The target here is a multi-ubiquitin domain-containing protein from bacteria, and the sequence shown may be only one domain of it. The binder is a 90-residue minibinder built from helices.

Target sequence: MNEKEHKHDVGHSKVRVHIDRKQYESPNPTTGSALYVLGHVPHGFELFQEVEGKQEDKVIPNDGNEIHLKEDEHFYSTKEFKIIVNGRPKEVTSKELSFTEIVSLAFSNPPTGENILFTVTYEKGKGSRPEGTLVEGQSVHIKNGMIFNVTATDKS

Starting binder sequence: QSSSSSSDEKARILFQEIKSWIKELKRAGSEYGDFMRYVYNAFKKVFEESDKEKAIRVVRSLLQLIAIQAPDDPQLRARTESLLEQLESQ

This is the structural model for those sequences.
């Protein structure tokens, strides 16, 4: 077994990262552009950093902004998804959208009030259940060409 | 304003150095010729769409990747270290 032999890395930070489920070594700090090159991100795709919990994954811009990494961070690349919300085309970059995010796509100025109820349904979704209903607090995986219908109902 | 003018000159020098290096690597049959083409294209994209200081930062970070990935190629290491030193002396 290897002992815990950590050299002091003053001024020579290297970190292990995972991009599209492949392991790489990256300098740290780095840039977004360097991560795109490291992970062989295809043209037209965007890179995302996986974030634990219910927070959105962070988009990594392909630019010169400085990025600080920690060991074993996970990244993935994906193309923009084109979906349809209430008959209108929308472009999204997240692999998942929440109920609230979909409502915001449907309405520029969503109706407000204590009696407003939003209903979200979808079709042409991912996997073996391509159709369904989304309730508040839920999210759904995004597939290119997915269709959402959002209704606002006043229960008063 | 004046820092953007200084970054323009630095970027032009780096474009020439990287293009020269790509030619050398390809002539030598090195697989790093294609990698350096990616470096050039990334640099060009940032240079054309963003400020030149960010473009220089991109080149530095990509050179640091080469230093990690190819530690046993003396010519590649020497050229990489020379460019990194040039970037840091500014």
């Amino acid at each position: 077994m290897n002992e815990k032999e950590h050299k002091h890395d003053v001024g020579h930070s290297k970190v292990r990262v995972h991009i599209d489920r492949k392991q790489y070594e990256s300098p740290n700090p780095t840039t977004g552009s360097a991560l795109y090159v490291l992970g062989h991100v295809p043209h037209g795709f965007e890179l995302f950093q996986e974030v634990e919990g219910k927070q959105e994954d962070k988009v990594i811009p392909n630019d010169g902004n400085e990025i600080h990494l920690k060991e074993d961070e996970h990244f993935y690349s994906t193309k923009e998804f084109k979906i349809i919300v209430n008959g209108r085309p929308k472009e999204v970059t997240s692999k998942e959208l929440s109920f609230t995010e979909i409502v915001s796509l449907a309405f520029s100025n969503p109706p407000t009030g204590e009696n407003i109820l939003f209903t979200v349904t979808y079709e042409k979704g991912k996997g073996s259940r391509p159709e369904g209903t989304l309730v508040e607090g839920q999210s759904v995986h995004i597939k290119n060409g997915m269709i959402f219908n959002v209704t606002a109902t006043d229960k008063s | 304003q004046s820092s953007s003018s200084s970054s323009d000159e630095k970027a032009r020098i780096l474009f020439q150095e990287i293009k020269s290096w790509i030619k050398e690597l390809k002539r030598a049959g090195s697989e790093y010729g294609d990698f350096m083409r990616y470096v050039y294209n990334a640099f060009k994209k940032v240079f054309e769409e963003s400020d030149k200081e960010k473009a220089i930062r991109v080149v530095r970070s990509l050179l640091q990747l080469i230093a990690i990935q190819a530690p046993d190629d003396p010519q590649l290491r020497a050229r990489t270290e020379s460019l990194l030193e040039q970037l840091e002396s500014q």

In the starting design, two binder helices do the work. Helix 3 lies along the target and supplies most of the contacts, while helix 2 adds one from the side. The greasy part of the interface is formed by binder F35, L62 and L65, which meet a target helix at A34, V37 and L38. Further along helix 3, binder S61 and R57 reach the target loop at T31, and R57 and K54 extend to a second loop, where R57 hydrogen-bonds to the backbone of G64 and K54 to N65. Binder V58 sits against S33, Q64 against P27, and I68 against K14 and P27. The site therefore offers an oily helix face flanked by polar loops.

Every structure and ranking below is a model's prediction; none has been tested at the bench. Each round mutates the reference, meaning the best design so far, and a mutant replaces the reference only if it ranks better.

### Round 1: V46F and L65E

The first round changed two binder residues in the starting design. V to F at position 46 enlarged a helix 2 side chain that came only marginally near target S33, N62 and D63. L to E at position 65 replaced a helix 3 leucine resting on target L38 with a charged residue.

The pair ranked worse than the reference, so the starting design stayed. The model did not settle on a trustworthy placement for the mutant, so its new contacts can't be read. A likely factor is the negative charge at 65, which is poorly suited to an oily neighbor like L38, though the larger residue at 46 may have contributed.

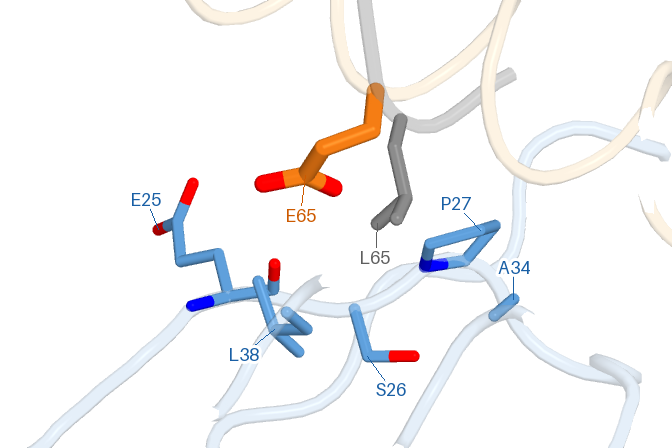
L65E in close-up, with the old side chain in gray, the new one in orange and target residues including P27, A34 and L38 in blue. Throughout, dashed lines are the polar contacts of just the one model drawn; some don't hold up in repeat predictions, and the text doesn't count them.

### Round 2: S61Y

This round made a single mutation, S to Y at position 61. The serine, in the middle of helix 3, was small enough to nestle against target T31 and also hydrogen-bonded to it.

The tyrosine version was predicted to impair binding, and the reference was unchanged. Again the model offered no reliable pose. Tyrosine can still hydrogen-bond, so the likelier problem is its bulk at a spot where a small residue had sat close to the loop.

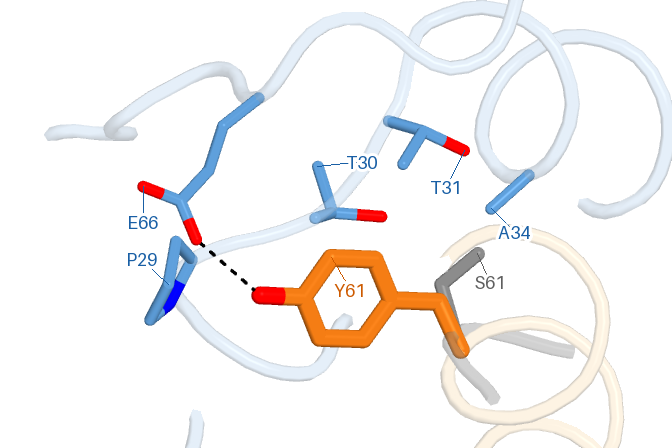
S61Y in close-up, with target residues P29, T30, T31, A34 and E66.

### Round 3: V58N and L65Y

Two helix 3 residues changed together. V to N at position 58 put a polar side chain where valine had rested on target S33. L to Y at position 65 swapped the leucine on L38 for a larger aromatic residue with a polar tip.

This double mutant was expected to be a weaker binder than the starting design, which remained the reference. The interface could not be placed with confidence, and the two mutations can't be separated. One possible reading is that both made the helix face more polar where it had been purely greasy.

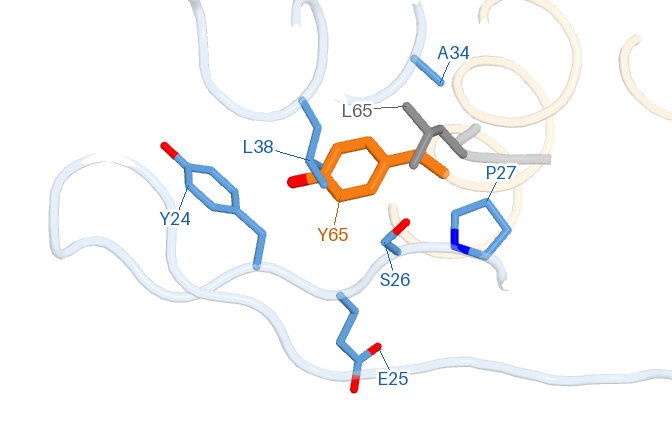
L65Y in close-up, with target residues including P27, A34 and L38.

### Round 4: R57A

R to A at position 57 removed a long, charged side chain from helix 3. That arginine had lain against target T31 and hydrogen-bonded to the backbone of G64, linking the two loops.

The mutant ranked worse, and the starting design was kept. No dependable pose came with it, but the chemistry is simple: alanine's side chain cannot form a hydrogen bond, so the link to G64 could not be kept.

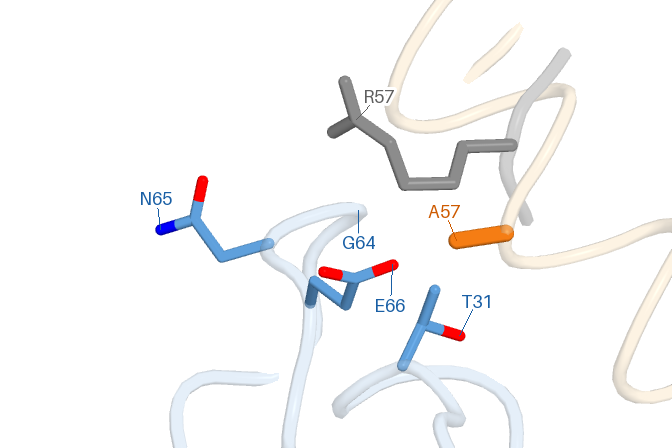
R57A in close-up, with target residues T31, G64, N65 and E66.

### Round 5: L65A

Here position 65 was mutated alone, from L to A. This kept the residue nonpolar but cut away most of the side chain that touched target L38.

Truncation was predicted to diminish binding, leaving the reference in place. The pose was once more too uncertain to interpret. Since alanine is as uncharged as leucine, lost size is the probable cause: there is less oily surface to cover L38.

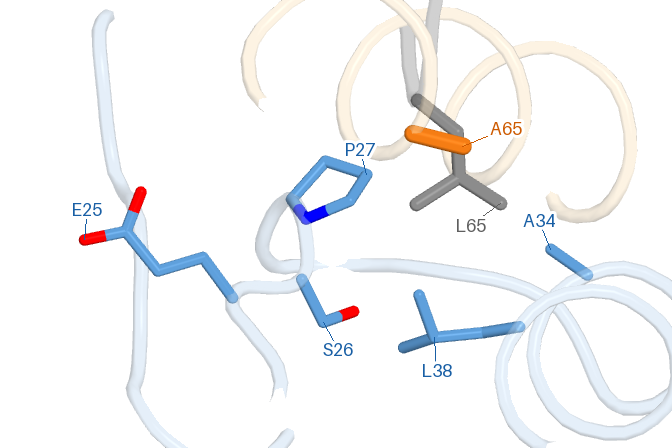
L65A in close-up, with target residues including P27, A34 and L38.

### Round 6: K45A and R57Q

K to A at position 45 shortened a helix 2 lysine that had no steady contact with the target. R to Q at position 57 exchanged the arginine touching T31 and G64 for a residue that is shorter and uncharged but still able to hydrogen-bond.

Together they ranked worse than the starting design, which stayed as the reference. With no firm pose, it is unclear whether glutamine ever reached G64. The result hints that being polar is not sufficient at 57, but the lysine change came along with it and may share the blame.

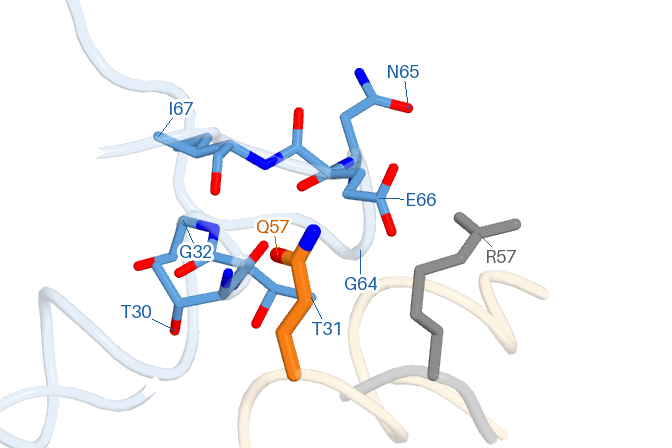
R57Q in close-up, with target residues including T31, G64, N65 and E66.

### Round 7: K54R

K to R at position 54 kept the positive charge but changed the shape of the group carrying it. The original lysine, near the start of helix 3, lay on target G64 and hydrogen-bonded to N65.

The arginine version was predicted to be a weaker binder, so the lysine was retained. The model could not place the mutant convincingly. Charge was preserved, so it can't explain the drop; arginine's bulkier end group may fit less well beside the loop.

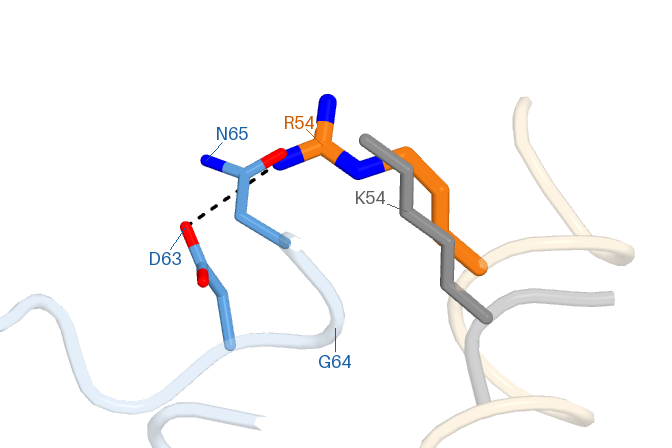
K54R in close-up, with target residues D63, G64 and N65.

### Round 8: L62Q and Q64L

This round moved an oily residue along helix 3. L to Q at position 62 put a polar side chain where leucine had covered target A34 and V37, and Q to L at position 64 put a greasy one where glutamine had touched P27.

The exchange was predicted to impair binding, and the reference did not move. Its pose was not reliable either. The likely cost is at 62, where glutamine is a poor match for nonpolar A34 and V37, although the round does not isolate that mutation.

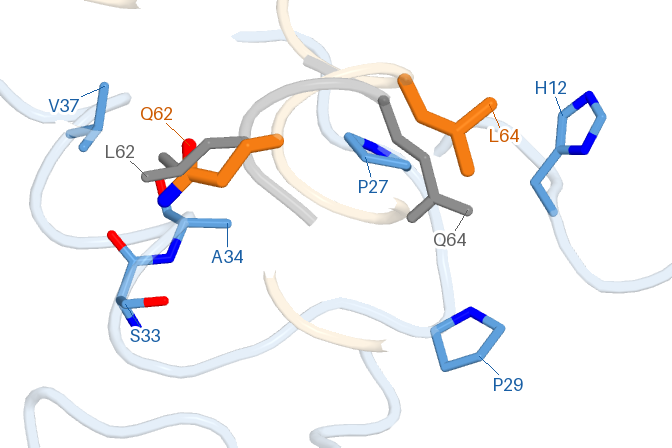
L62Q and Q64L in close-up, with target residues including P27, A34 and V37.

### Round 9: F35Y and S61K

F to Y at position 35 added a hydroxyl to the helix 2 aromatic ring that sat on target V37. S to K at position 61 replaced the small serine at T31 with a long, charged side chain.

The pair ranked worse, and the starting design carried on. Without a confident pose, neither mutation can be singled out. Size may matter again at 61, since lysine, like the earlier tyrosine, is much larger than serine.

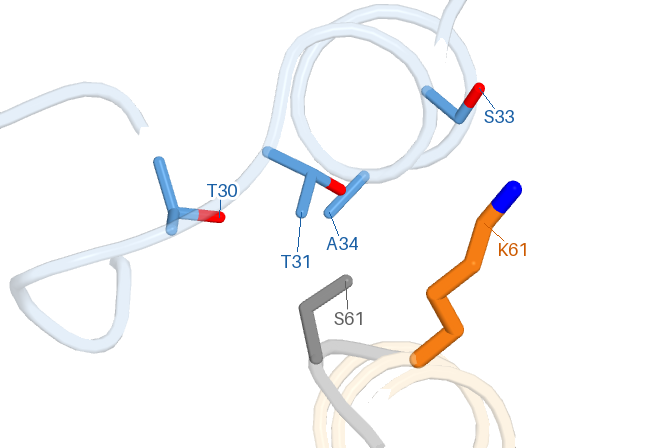
S61K in close-up, with target residues T30, T31, S33 and A34.

### Round 10: E88A

E to A at position 88 removed a negative charge near the end of helix 4. The glutamate had no steady contact with the target.

This single mutation was predicted to boost binding by a large margin, and the E88A design became the reference. Alanine at 88 doesn't touch the target either. The one gain was elsewhere, where binder Y38 on helix 2 now rested on V37. That contact alone hardly explains so large a change, and the cause remains open.

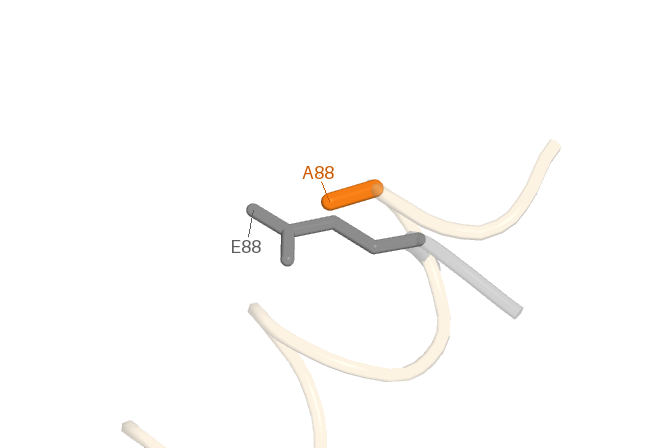
E88A in close-up, at a position with no target residue near enough to be drawn.

### Round 11: R27N and R57N

Both mutations turned arginine into asparagine. R27, on helix 1, had no steady target contact. R57, in the new reference, touched target T31 and E66 and hydrogen-bonded to the backbone of G64.

The double mutant ranked far better and became the reference. N57 gave up the contacts with T31 and E66 but kept the hydrogen bond to G64. Nearby, K54 now also touched N65, and S61 reached T30. A compact polar residue at 57 may let its neighbors sit closer to the loops, though R27N could have contributed.

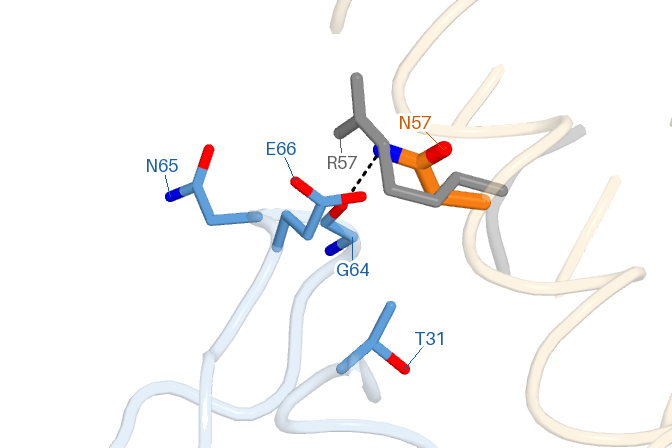
R57N in close-up, with target residues T31, G64, N65 and E66.

### Round 12: K54I and E85A

K to I at position 54 replaced the lysine, which lay on target G64 and N65 and hydrogen-bonded to N65, with a purely oily side chain. E to A at position 85 removed a charge on helix 4, away from the target.

The outcome was a large predicted loss of binding, and the round 11 design remained the reference. I54 still touched G64 and N65, but the hydrogen bond was gone, as isoleucine's side chain cannot make one. Binder I68 also lost its contact with S26. The missing hydrogen bond is a plausible cause, with E85A as a possible partner.

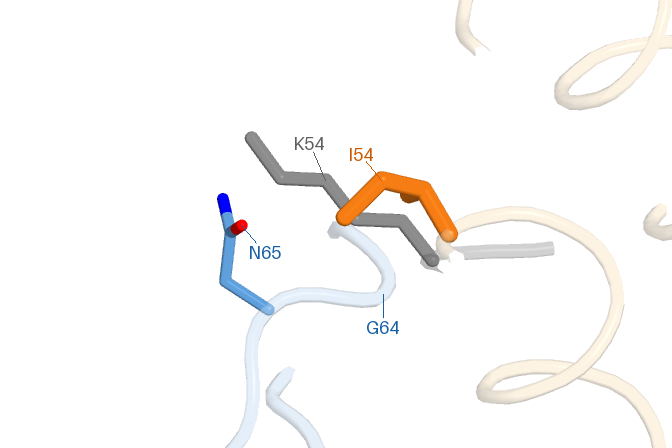
K54I in close-up, with target residues G64 and N65.

### Round 13: Y38R and V58A

Y to R at position 38 changed the helix 2 tyrosine resting on target V37 into a long, positively charged residue. V to A at position 58 trimmed the helix 3 valine that sat against S33.

This pair was predicted to improve binding, and it became the new reference. R38 stayed against V37, hydrogen-bonded to that residue's backbone, and both touched and hydrogen-bonded to H40. A58 made only fleeting contact with the target. F35 now met V37 and K45 met N62, while L62 lost V37 and L65 lost P27. The new hydrogen bonds from R38 are the likeliest benefit, but V58A was not tested alone.

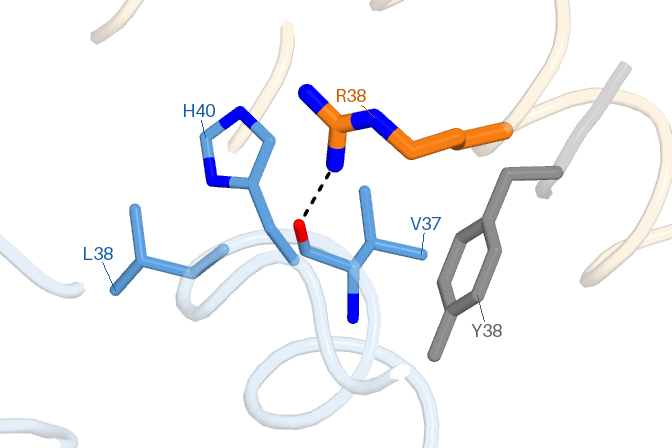
Y38R in close-up, with target residues V37, L38 and H40.

### Round 14: L25E and L83F

Neither residue had a steady target contact. L to E at position 25 put a negative charge on helix 1, and L to F at position 83 put a larger, aromatic side chain on helix 4.

The mutant ranked about level with the reference, which was therefore kept. Both new residues also stayed clear of the target, consistent with the lack of any real change.

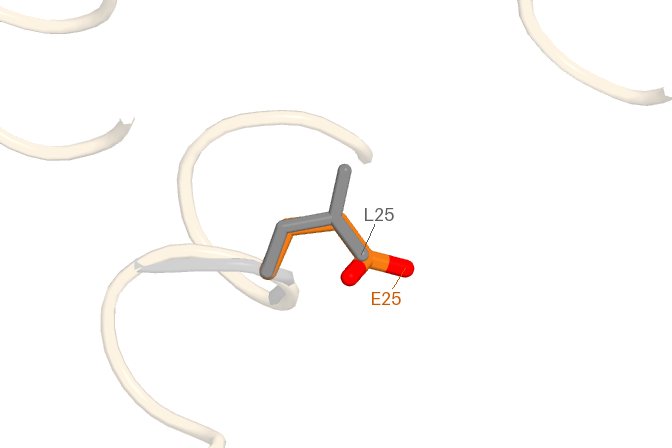
L25E in close-up, at a position with no target residue near enough to be drawn.

### Round 15: Q64E and S89Q

Q to E at position 64 gave a negative charge to the helix 3 residue lying on target P27. S to Q at position 89 lengthened a helix 4 side chain with no steady target contact.

Predicted binding was essentially unchanged, so the round 13 design stayed in place. E64 still rested on P27, and Q89 still made no lasting contact. Glutamate and glutamine are similar in size, which may be why the contact survived.

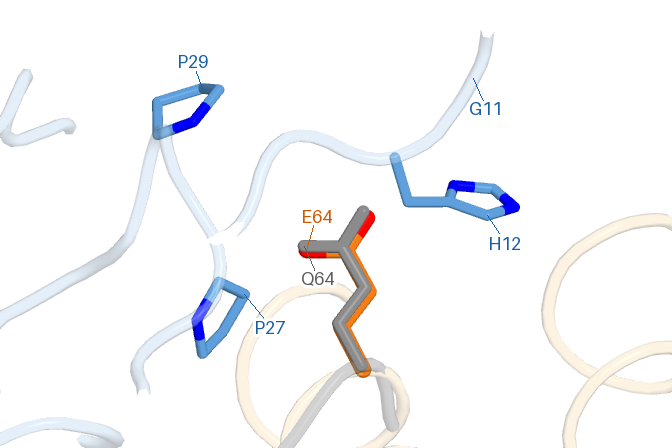
Q64E in close-up, with target residues G11, H12, P27 and P29.

### The final design and what this target wants

The best design is the one from round 13, carrying E88A, R27N, R57N, Y38R and V58A. It ranked far better than the starting design, and its modelled interface is confident.

Final binder sequence: QSSSSSSDEKARILFQEIKSWIKELKNAGSEYGDFMRRVYNAFKKVFEESDKEKAINAVRSLLQLIAIQAPDDPQLRARTESLLEQLASQ

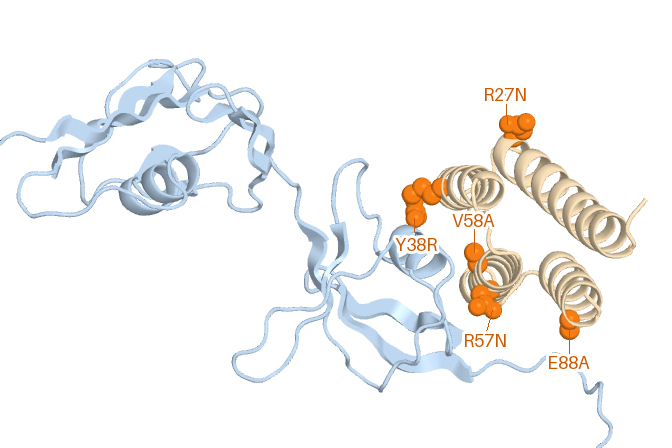
The whole final complex, with the target in pale blue, the binder in pale orange and the side chains that differ from the start as orange spheres.

The predictions favor a binder with a greasy center and polar edges. At the center, position 65 wants leucine: alanine alone ranked worse, and glutamate and tyrosine did so in pairs. In the final model, L65 covers target A34, V37 and L38. Leucine at 62, against A34, and phenylalanine at 35, against V37, also look worth keeping, though their replacements were tested only alongside other mutations.

Around that center, the loops favor side chains that can hydrogen-bond and fit. Lysine at 54 serves G64 and N65; arginine ranked worse, and isoleucine, paired with E85A, far worse. Serine at 61 suits T30 and T31, while the bulkier tyrosine and lysine did not fare well, the latter in a pair. At 57, asparagine keeps the bond to G64 and came with a large gain, but only together with R27N. Arginine at 38 adds hydrogen bonds at V37 and H40, again with a partner mutation. R60 contributes a salt bridge to E66.

Position 64 seems more forgiving, since glutamine and glutamate both rest on P27 with similar predicted results. What to avoid is charge or lost bulk at 65, large residues at 61, and an oily side chain at 54. E88A is a reminder that a residue far from the target can matter greatly in the predictions, even when the contacts don't say why.